Q: An arginine stands on a loop of the regulatory protein RecX from Megasphaera, amid helices rich in basic side chains. That protein is the target, with this sequence: MINKEVYGKALRYLQVRFLSEGELVQKLNRYGAVEGDIAAVINKLKQERFIDDQRLALAVAEQYMKKKQYGRLYIVHKLKRRYLPIPSILSSLNERDIACQLVKKKFLQDDVDKKKIARYLTNRGFSVSIISEILHEYLY

The starting design is an 84-residue minibinder: DAIEELEELFDEFEEIKEELLANEDFNLLYADPFDEIEEIRENYRRLRRRGMSEEELRDFLQEARKEIRSGIQELREMLDELNN

The predicted pose of the binder on its target:
């Protein structure tokens, strides 16, 4: 049978933030719930659609892509840290266009330091190949 | 009260966020608490617009403050490392 205390605690966690199965398991473990009760609660919440890793992964990826602030590696990192799968729509991310627009906004002057551009784009998760293309454009 | 404390935590978050983003050596890729705290703030605003019971608000505020404090502490550790 479902442990009502553990189930109620899980719902309170989900009220604060949408969580993956893996994230919720971690929180319930820290709460002190026993493994069997956690498994039963997780299964019930999946049946009720309170957790759905595929749907959450898609929503998270779309949210980051829509912001047009991040490269592919950033989004992959965020998904992996949340125990989420990598949705296929991430392959449609136009990294080059996003990186170009970010550099234009951040570095408004002609005297641009290539090391600062590379660091800036690396810190936002753009691939090495995209960074190289951007730096080539500023050289020529 | 609890609402006032939560809002003070959001203010503290914004201050440390601005300080981290101004540091040239800061790597946004590893600043997971930024997105976590922003999501909690958005959810708080949604719940306030929806109208919550007193019990729902109390439970949300209790859990949200714990999560935000943990995230802020992680961000302060990142800032301390950058300033060493």
């Amino acid at each position: 049978m479902i442990n009502k205390e553990v189930y109620g605690k899980a719902l309170r966690y989900l009220q604060v933030r949408f969580l993956s199965e893996g994230e919720l398991v971690q929180k319930l473990n820290r709460y002190g719930a026993v493994e069997g009760d956690i498994a039963a609660v997780i299964n019930k919440l999946k049946q009720e659609r309170f957790i759905d890793d595929q749907r959450l992964a898609l929503a998270v990826a779309e949210q980051y892509m829509k912001k047009k602030q991040y490269g592919r590696l950033y989004i992959v990192h965020k998904l992996k840290r949340r125990y989420l799968p990598i949705p296929s729509i991430l392959s449609s991310l136009n990294e080059r266009d996003i990186a170009c627009q970010l550099v234009k906004k951040k570095f408004l002057q002609d005297d641009v330091d290539k090391k600062k551009i590379a660091r800036y784009l690396t810190n936002r998760g753009f691939s090495v190949s995209i960074i190289s293309e951007i730096l080539h454009e500023y050289l020529y | 009260d609890a609402i006032e404390e939560l809002e003070e935590l959001f203010d503290e978050f914004e201050e440390i966020k601005e300080e981290l983003l101004a540091n040239e050596d800061f790597n946004l890729l590893y600043a997971d608490p930024f997105d976590e705290i922003e999501e909690i703030r958005e959810n708080y605003r949604r719940l306030r617009r929806r109208g919550m019971s007193e019990e729902e608000l109390r439970d949300f505020l209790q859990e949200a403050r714990k999560e935000i404090r943990s995230g802020i502490q992680e961000l302060r550790e990142m800032l301390d490392e950058l300033n060493n």

How does it meet that arginine?

A: The arginine is the target's Arg17, and binder Glu39, on helix 2, forms salt bridges with it and with target Arg82. The binder's helix 3 and the loop before helix 2 supply the rest of the interface. All structures and binding effects here come from computational prediction, not laboratory measurement.

Q: Each trial makes swaps in the best binder so far, the reference. Does Phe26Tyr + Leu28Gln + Asp32Asn + Glu39Tyr favour or disfavour binding?

A: It strongly disfavours predicted binding, and no reliable pose emerges. Binder Asp32 pairs with target Lys78 and Arg81, so neutralising it along with Glu39 plausibly removes two electrostatic anchors. The starting design stays the reference.

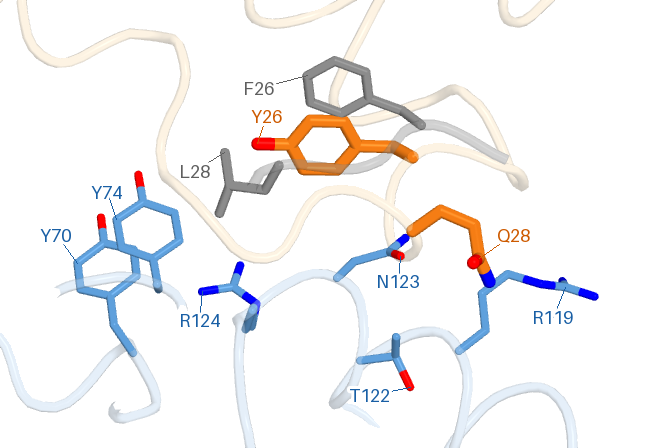
Leu28Gln and Phe26Tyr, overlaid on the earlier pose near target Tyr74, Asn123 and Arg124, with old side chains gray, new ones orange and target residues blue. In every panel, a dashed line is a polar contact in that particular model; the text counts only contacts that most of the models share.

Q: What verdict would you give Asp32Gln + Asp35Glu + Phe60Arg?

A: Very unfavourable; predicted binding drops, and the placement becomes uncertain. In the reference, binder Asp35 touches target Tyr64 and Lys78, while binder Phe60 rests against target Gln15 and Val16. Losing an acid and adding an arginine probably suits this basic surface poorly.

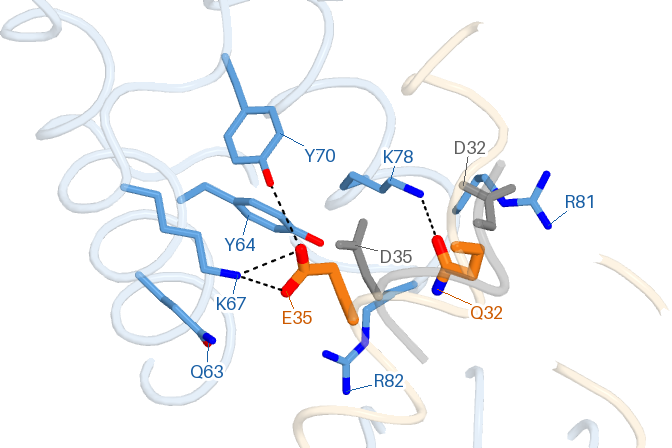
Asp35Glu and Asp32Gln beside target Tyr64, Lys78 and Arg81.

Q: What does Glu24Asp + Leu28Asn + Glu39Trp do to the interaction?

A: It loosens the modelled interaction greatly, leaving no dependable pose. Tryptophan cannot replace binder Glu39's salt bridges, and asparagine offers less nonpolar surface where binder Leu28 meets target Tyr74 and Arg124. Either may matter, as may shortening the acid that reaches target Lys116.

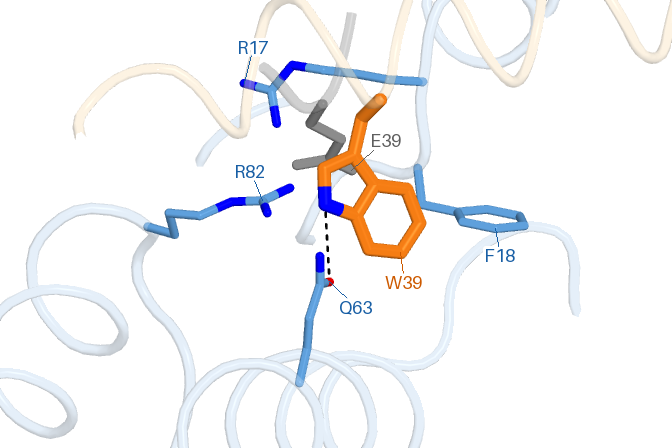
Glu39Trp near target Arg17 and Arg82.

Q: Is binding favoured by Asp32Lys + Glu36Gln + Leu47Ala?

A: It is predicted to be heavily disfavoured, with no trustworthy pose. Lysine puts positive charge where target Lys78 and Arg81 had an acidic partner, so repulsion is plausible. The other swaps alter packing against target Arg17 and a faint contact with target Gln15.

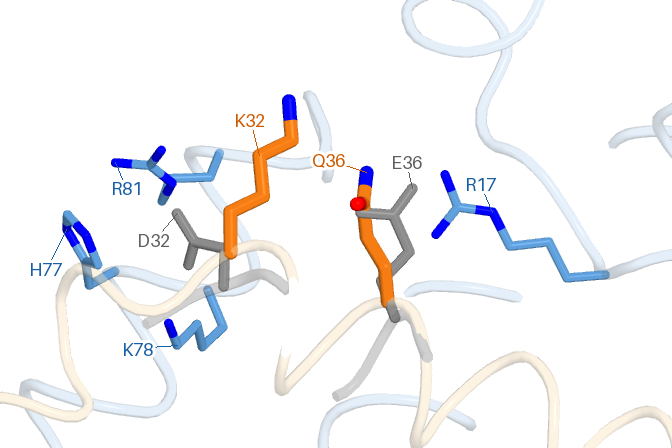
Asp32Lys and Glu36Gln with target Arg17, Lys78 and Arg81.

Q: Your verdict on Leu28Lys + Asp35Leu + Glu63Tyr?

A: Unfavourable; computed binding falls steeply, and the complex is unresolved. Binder Asp35 and Glu63 pair with target Lys78 and Lys9 respectively, which neither replacement can do. The new lysine may also repel target Arg124.

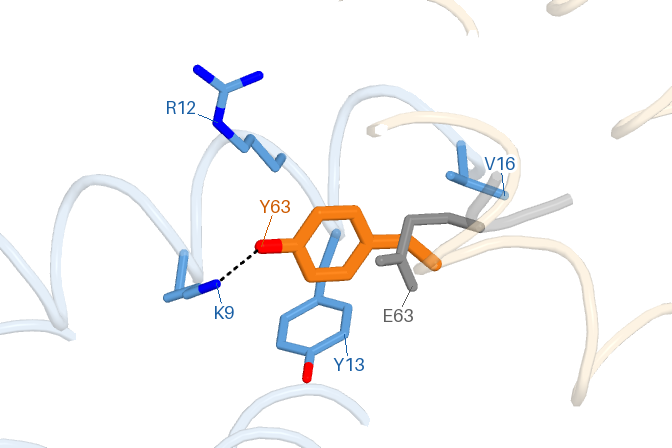
Glu63Tyr near target Lys9, Arg12 and Tyr13.

Q: Say what Leu28Thr + Leu29Val + Asp35Tyr does to the interaction.

A: It is expected to loosen it severely, and the binder cannot be placed reliably. Both loop leucines lie against target Tyr74 in the reference. Shorter, beta-branched residues may fit there poorly, while the new tyrosine lacks the charge to pair with target Lys78.

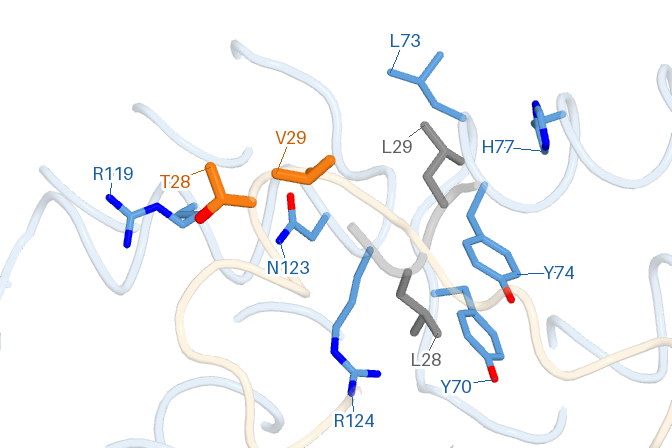
Leu28Thr and Leu29Val, overlaid on the earlier pose near target Tyr74, His77 and Asn123.

Q: Does Glu42Val + Leu47Asp + Glu56Arg + Ala64Asp help or hinder binding?

A: It greatly hinders predicted binding, with no convincing pose. The contacts do not explain this, since these positions at most graze target Gln15 or Val16. Perhaps replacing nonpolar residues with aspartates destabilises the binder's helices.

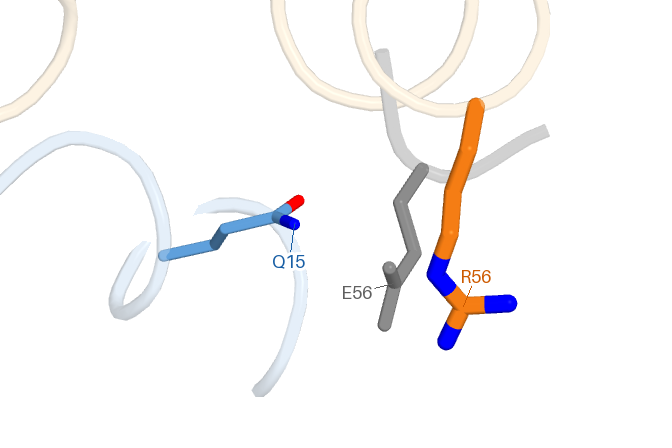
Glu56Arg, overlaid on the earlier pose near target Gln15.

Q: How would you judge Leu28Gln + Glu56Ile + Phe60Tyr + Glu63Lys?

A: Very unfavourable; modelled binding goes down, and the pose is uncertain. The acid facing target Lys9 becomes a like charge, a likely penalty. Binder positions 28 and 60, both packing sites, also become more polar.

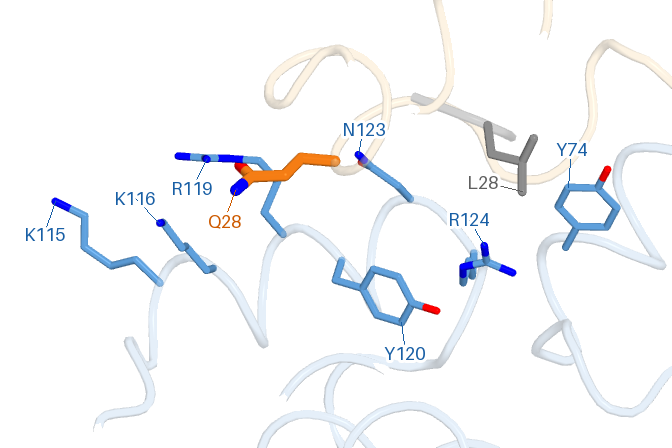
Leu28Gln, overlaid on the earlier pose near target Tyr74 and Arg124.

Q: What happens to the interaction with Asp32Gly + Glu63Leu + Glu67Asn?

A: It loosens sharply in the prediction. Binder Gly32 only grazes target Lys78 and Arg81, and the salt bridges to target Lys9 and Lys27 disappear. The new leucine lies against target Arg12 and Val16, and binder Asp59 gains a bridge to that arginine, apparently too little compensation.

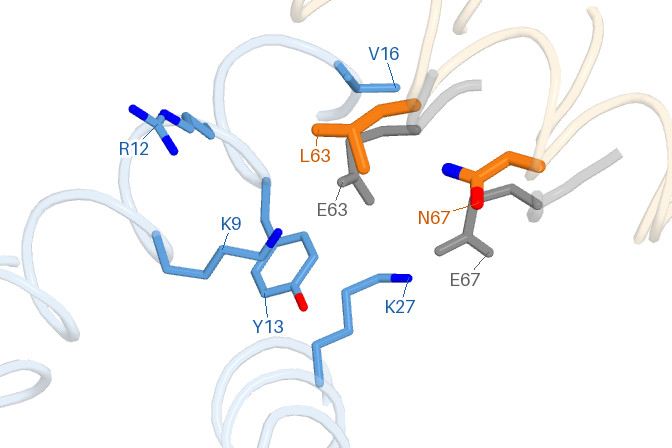
Glu63Leu and Glu67Asn with target Lys9, Arg12, Val16 and Lys27.

Q: Does Glu36Val + Ile40Val + Asp59Glu favour or disfavour binding?

A: It does neither; predicted binding is about level, and the reference stays. The new residues keep the packing against target Arg17, Val16 and Arg12 respectively, which suggests some tolerance. Binder Leu29 does lose its backbone hydrogen bond with target Asn123.

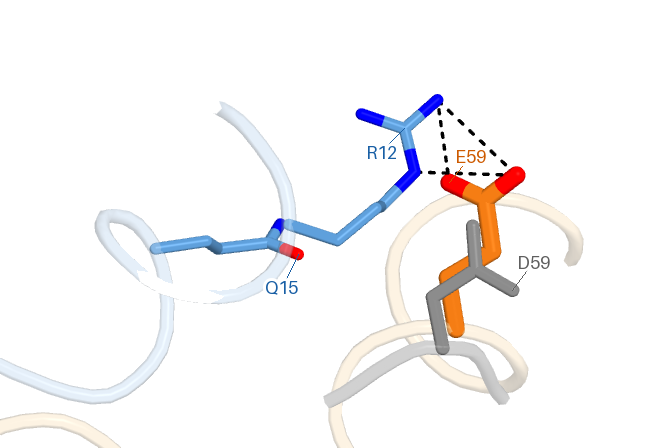
Asp59Glu beside target Arg12 and Gln15.

Q: What is the verdict on Glu24Asp + Leu29Glu + Gln62Glu?

A: Unfavourable; expected binding goes down. Binder Asp24 loses the bridge to target Lys116. Binder Glu29 contacts target His77 but gives up target Tyr74, and the loop's backbone bonds to target Asn123 vanish. Binder position 62 makes no lasting contact either way, so the loop is the likelier cause.

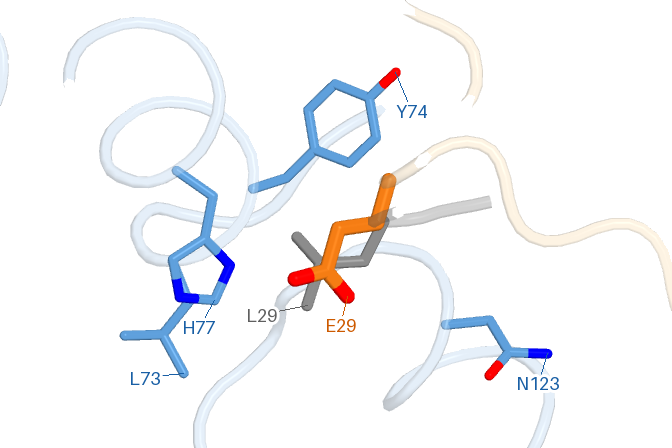
Leu29Glu near target Tyr74, His77 and Asn123.

Q: How does Asp32Thr + Asp35Ser + Glu67Asp affect the interaction?

A: It loosens the computed interaction drastically, leaving no credible pose. Hydroxyl groups cannot replace the charges facing target Lys78 and Arg81, and the shortened acid may struggle to reach target Lys27.

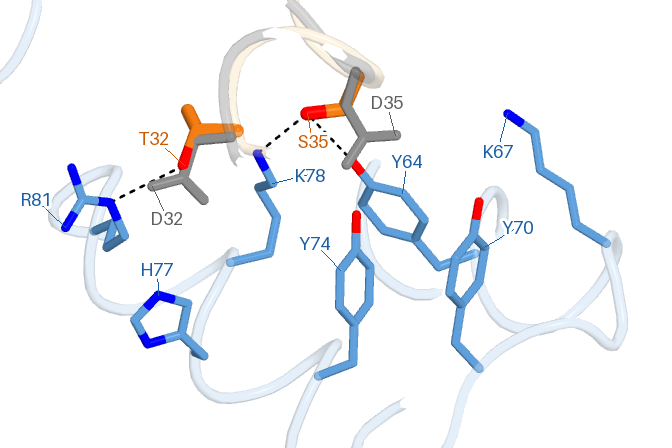
Asp35Ser and Asp32Thr with target Tyr64, Lys78 and Arg81.

Q: Is binding favoured by Leu28Pro + Glu36Val + Asp59His?

A: Yes, predicted binding improves, and this becomes the reference. Binder Pro28 trades leucine's packing for a backbone hydrogen bond to target Tyr74. The histidine adds a hydrogen bond to target Arg12, and the valine still lies against target Arg17.

The binder loop also rearranges: its backbone bonds to target His77 and Asn123 give way to one with target Lys78, while binder Asn27 bonds to that asparagine. Proline may steady this shape, though no swap is isolated.

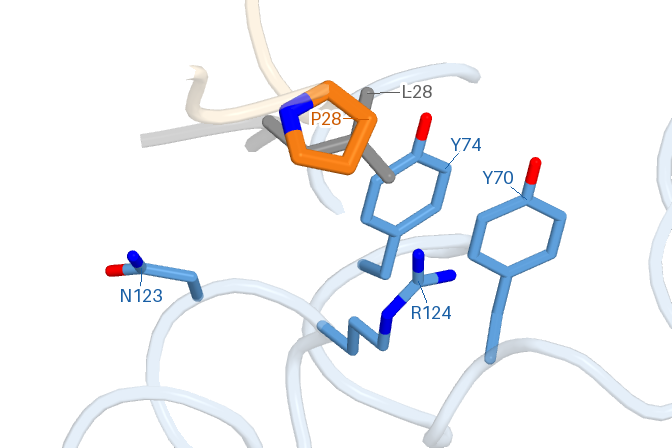
Leu28Pro beside target Tyr74, Asn123 and Arg124.

Q: What verdict would you give Glu56Gln + Phe60Leu + Glu63Ser?

A: Very unfavourable; predicted binding falls well below the new reference. Binder Leu60 keeps target Val16 but loses target Gln15, as does binder Gln56. The serine abandons target Lys9 and Tyr13. Helix 3 probably suffers from losing both surface coverage and charge pairing.

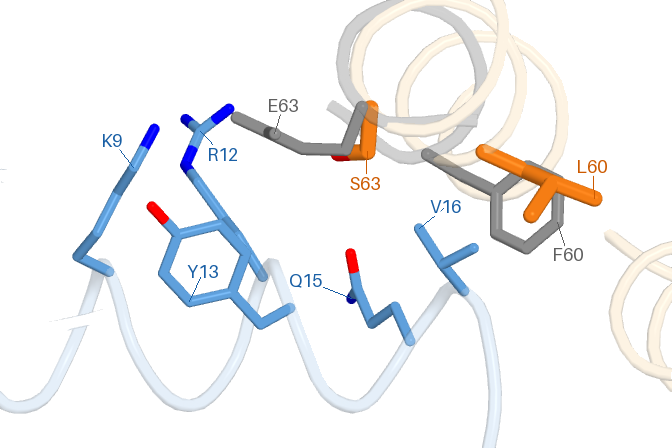
Glu63Ser and Phe60Leu with target Lys9, Tyr13, Gln15 and Val16.

Q: Say what Leu29Met + Arg41Glu + Asn43Gln does to the interaction.

A: It tightens the modelled interaction, and all three swaps carry forward. Binder Met29 keeps leucine's contacts, while neighbouring Pro28 gains packing against target Tyr74 and Arg124 and a backbone bond to target Lys78. The longer glutamine shifts a hydrogen bond from the backbone of target Val16 to that of Gln15, and rests against the valine. Binder Glu41 has no steady partner but may improve overall charge complementarity.

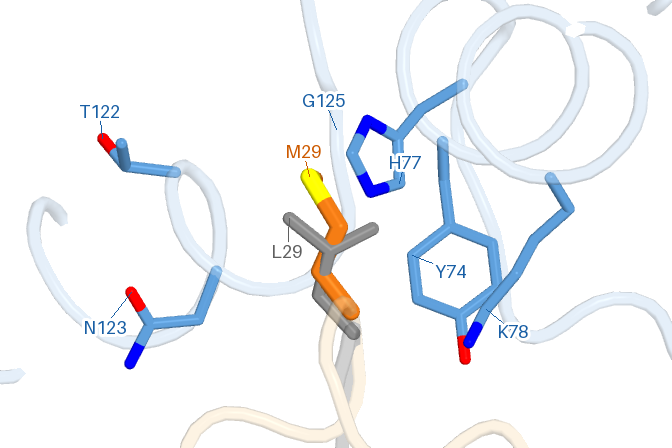
Leu29Met near target Tyr74, His77 and Lys78.

Q: Does Asp32Gln + Asp35Tyr + Glu67Gly help or hinder binding?

A: It badly hinders computed binding, and no clear pose remains. The acids serving target Lys78, Arg81 and Lys27 are gone, a likely cause. Tyrosine may also crowd target Tyr64, and glycine tends to weaken helices.

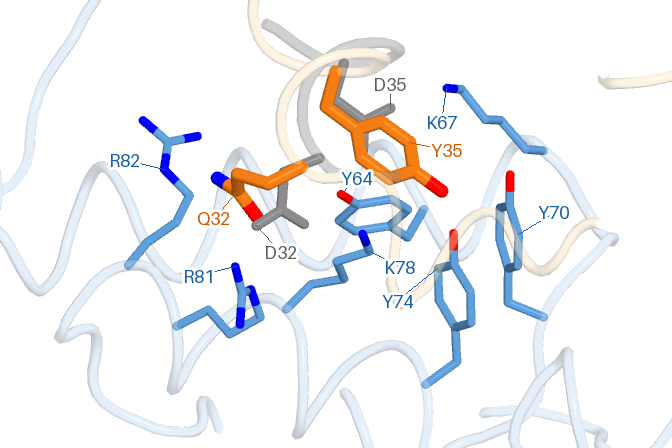
Asp35Tyr and Asp32Gln, overlaid on the earlier pose near target Tyr64, Lys78 and Arg81.

Q: Your verdict on Phe26Thr + Gln43Arg + Met52Tyr?

A: Unfavourable; expected binding drops a long way. Binder Arg43 bonds to the backbone of target Leu14 instead of Gln15 and leaves target Val16. The other swapped positions lose only faint contacts, but binder Asn27 loses its bond to target Asn123 and binder Pro28 releases target Tyr74. Binder Phe26 may therefore support the loop indirectly.

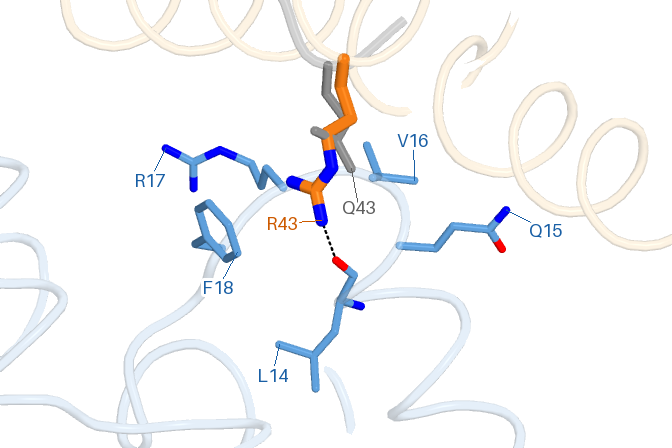
Gln43Arg beside target Leu14, Gln15 and Val16.

Q: What does Glu24Asp + Glu39Asp + Ile40Val + Ser70Glu do to the interaction?

A: It tightens the predicted interaction and becomes the reference. Binder Glu70 forms a salt bridge with target Arg30, where serine had no steady contact. Binder Asp39 still bridges target Arg17 and Arg82, and the valine keeps target Val16. The added bridge plausibly helps offset losing the one to target Lys116, along with binder Glu63's packing against target Tyr13.

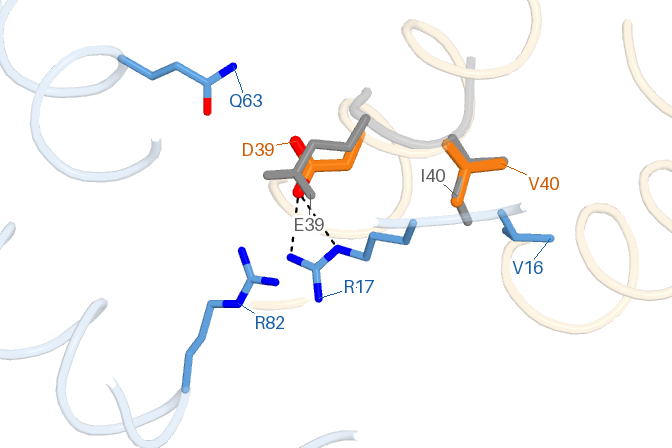
Glu39Asp and Ile40Val with target Val16, Arg17 and Arg82.

Q: Does Asp24Asn + Phe26His + Met29Glu + Val40Ile favour or disfavour binding?

A: It strongly disfavours modelled binding, with no reliable placement. Isoleucine already fits against target Val16 in earlier references, and binder positions 24 and 26 only brush the target. Suspicion falls on glutamate replacing the methionine against target Tyr74 and His77, though losing binder Phe26 could also unsettle the loop.

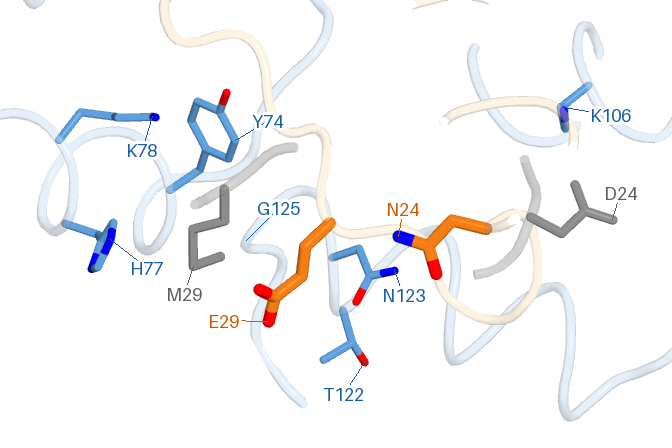
Met29Glu and Asp24Asn, overlaid on the earlier pose near target Tyr74, His77 and Lys106.

Q: Which design is best overall?

A: The one combining Leu28Pro + Glu36Val + Asp59His, Leu29Met + Arg41Glu + Asn43Gln, and Glu24Asp + Glu39Asp + Ile40Val + Ser70Glu. It is predicted to bind far better than the start, with a confidently modelled interface. Its sequence is: DAIEELEELFDEFEEIKEELLANDDFNPMYADPFDVIEDVEEQYRRLRRRGMSEEELRHFLQEARKEIREGIQELREMLDELNN

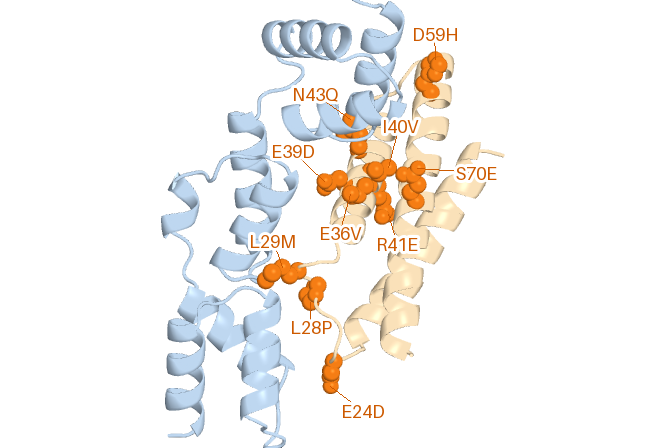
The whole final complex, with the target pale blue, the binder pale orange and side chains that differ from the start as orange spheres.

Q: What does this target want from a binder?

A: The predictions favour acids placed opposite its basic residues. On binder helix 2, Asp32 and Asp35 serve the target patch of Tyr64, Lys78 and Arg81, while either acid at binder position 39 pairs with target Arg17 and Arg82. On helix 3, binder Glu63, Glu67 and Glu70 meet target Lys9, Lys27 and Arg30. Binder Asp25 and Glu38 add bridges to target Arg119 and Lys67.

They also favour close packing between those charges: binder Pro28 and Met29 by target Tyr74, and binder Phe60 with valine or isoleucine at position 40 over target Val16. Binder Gln43 and His59 combine packing with hydrogen bonds.

They disfavour removing the acids at binder positions 32, 35, 63 and 67, putting aromatics at 39 or glutamate at 29, making 28 polar, and replacing Phe26 or Phe60. Since every trial combines swaps, each single-position preference remains an inference.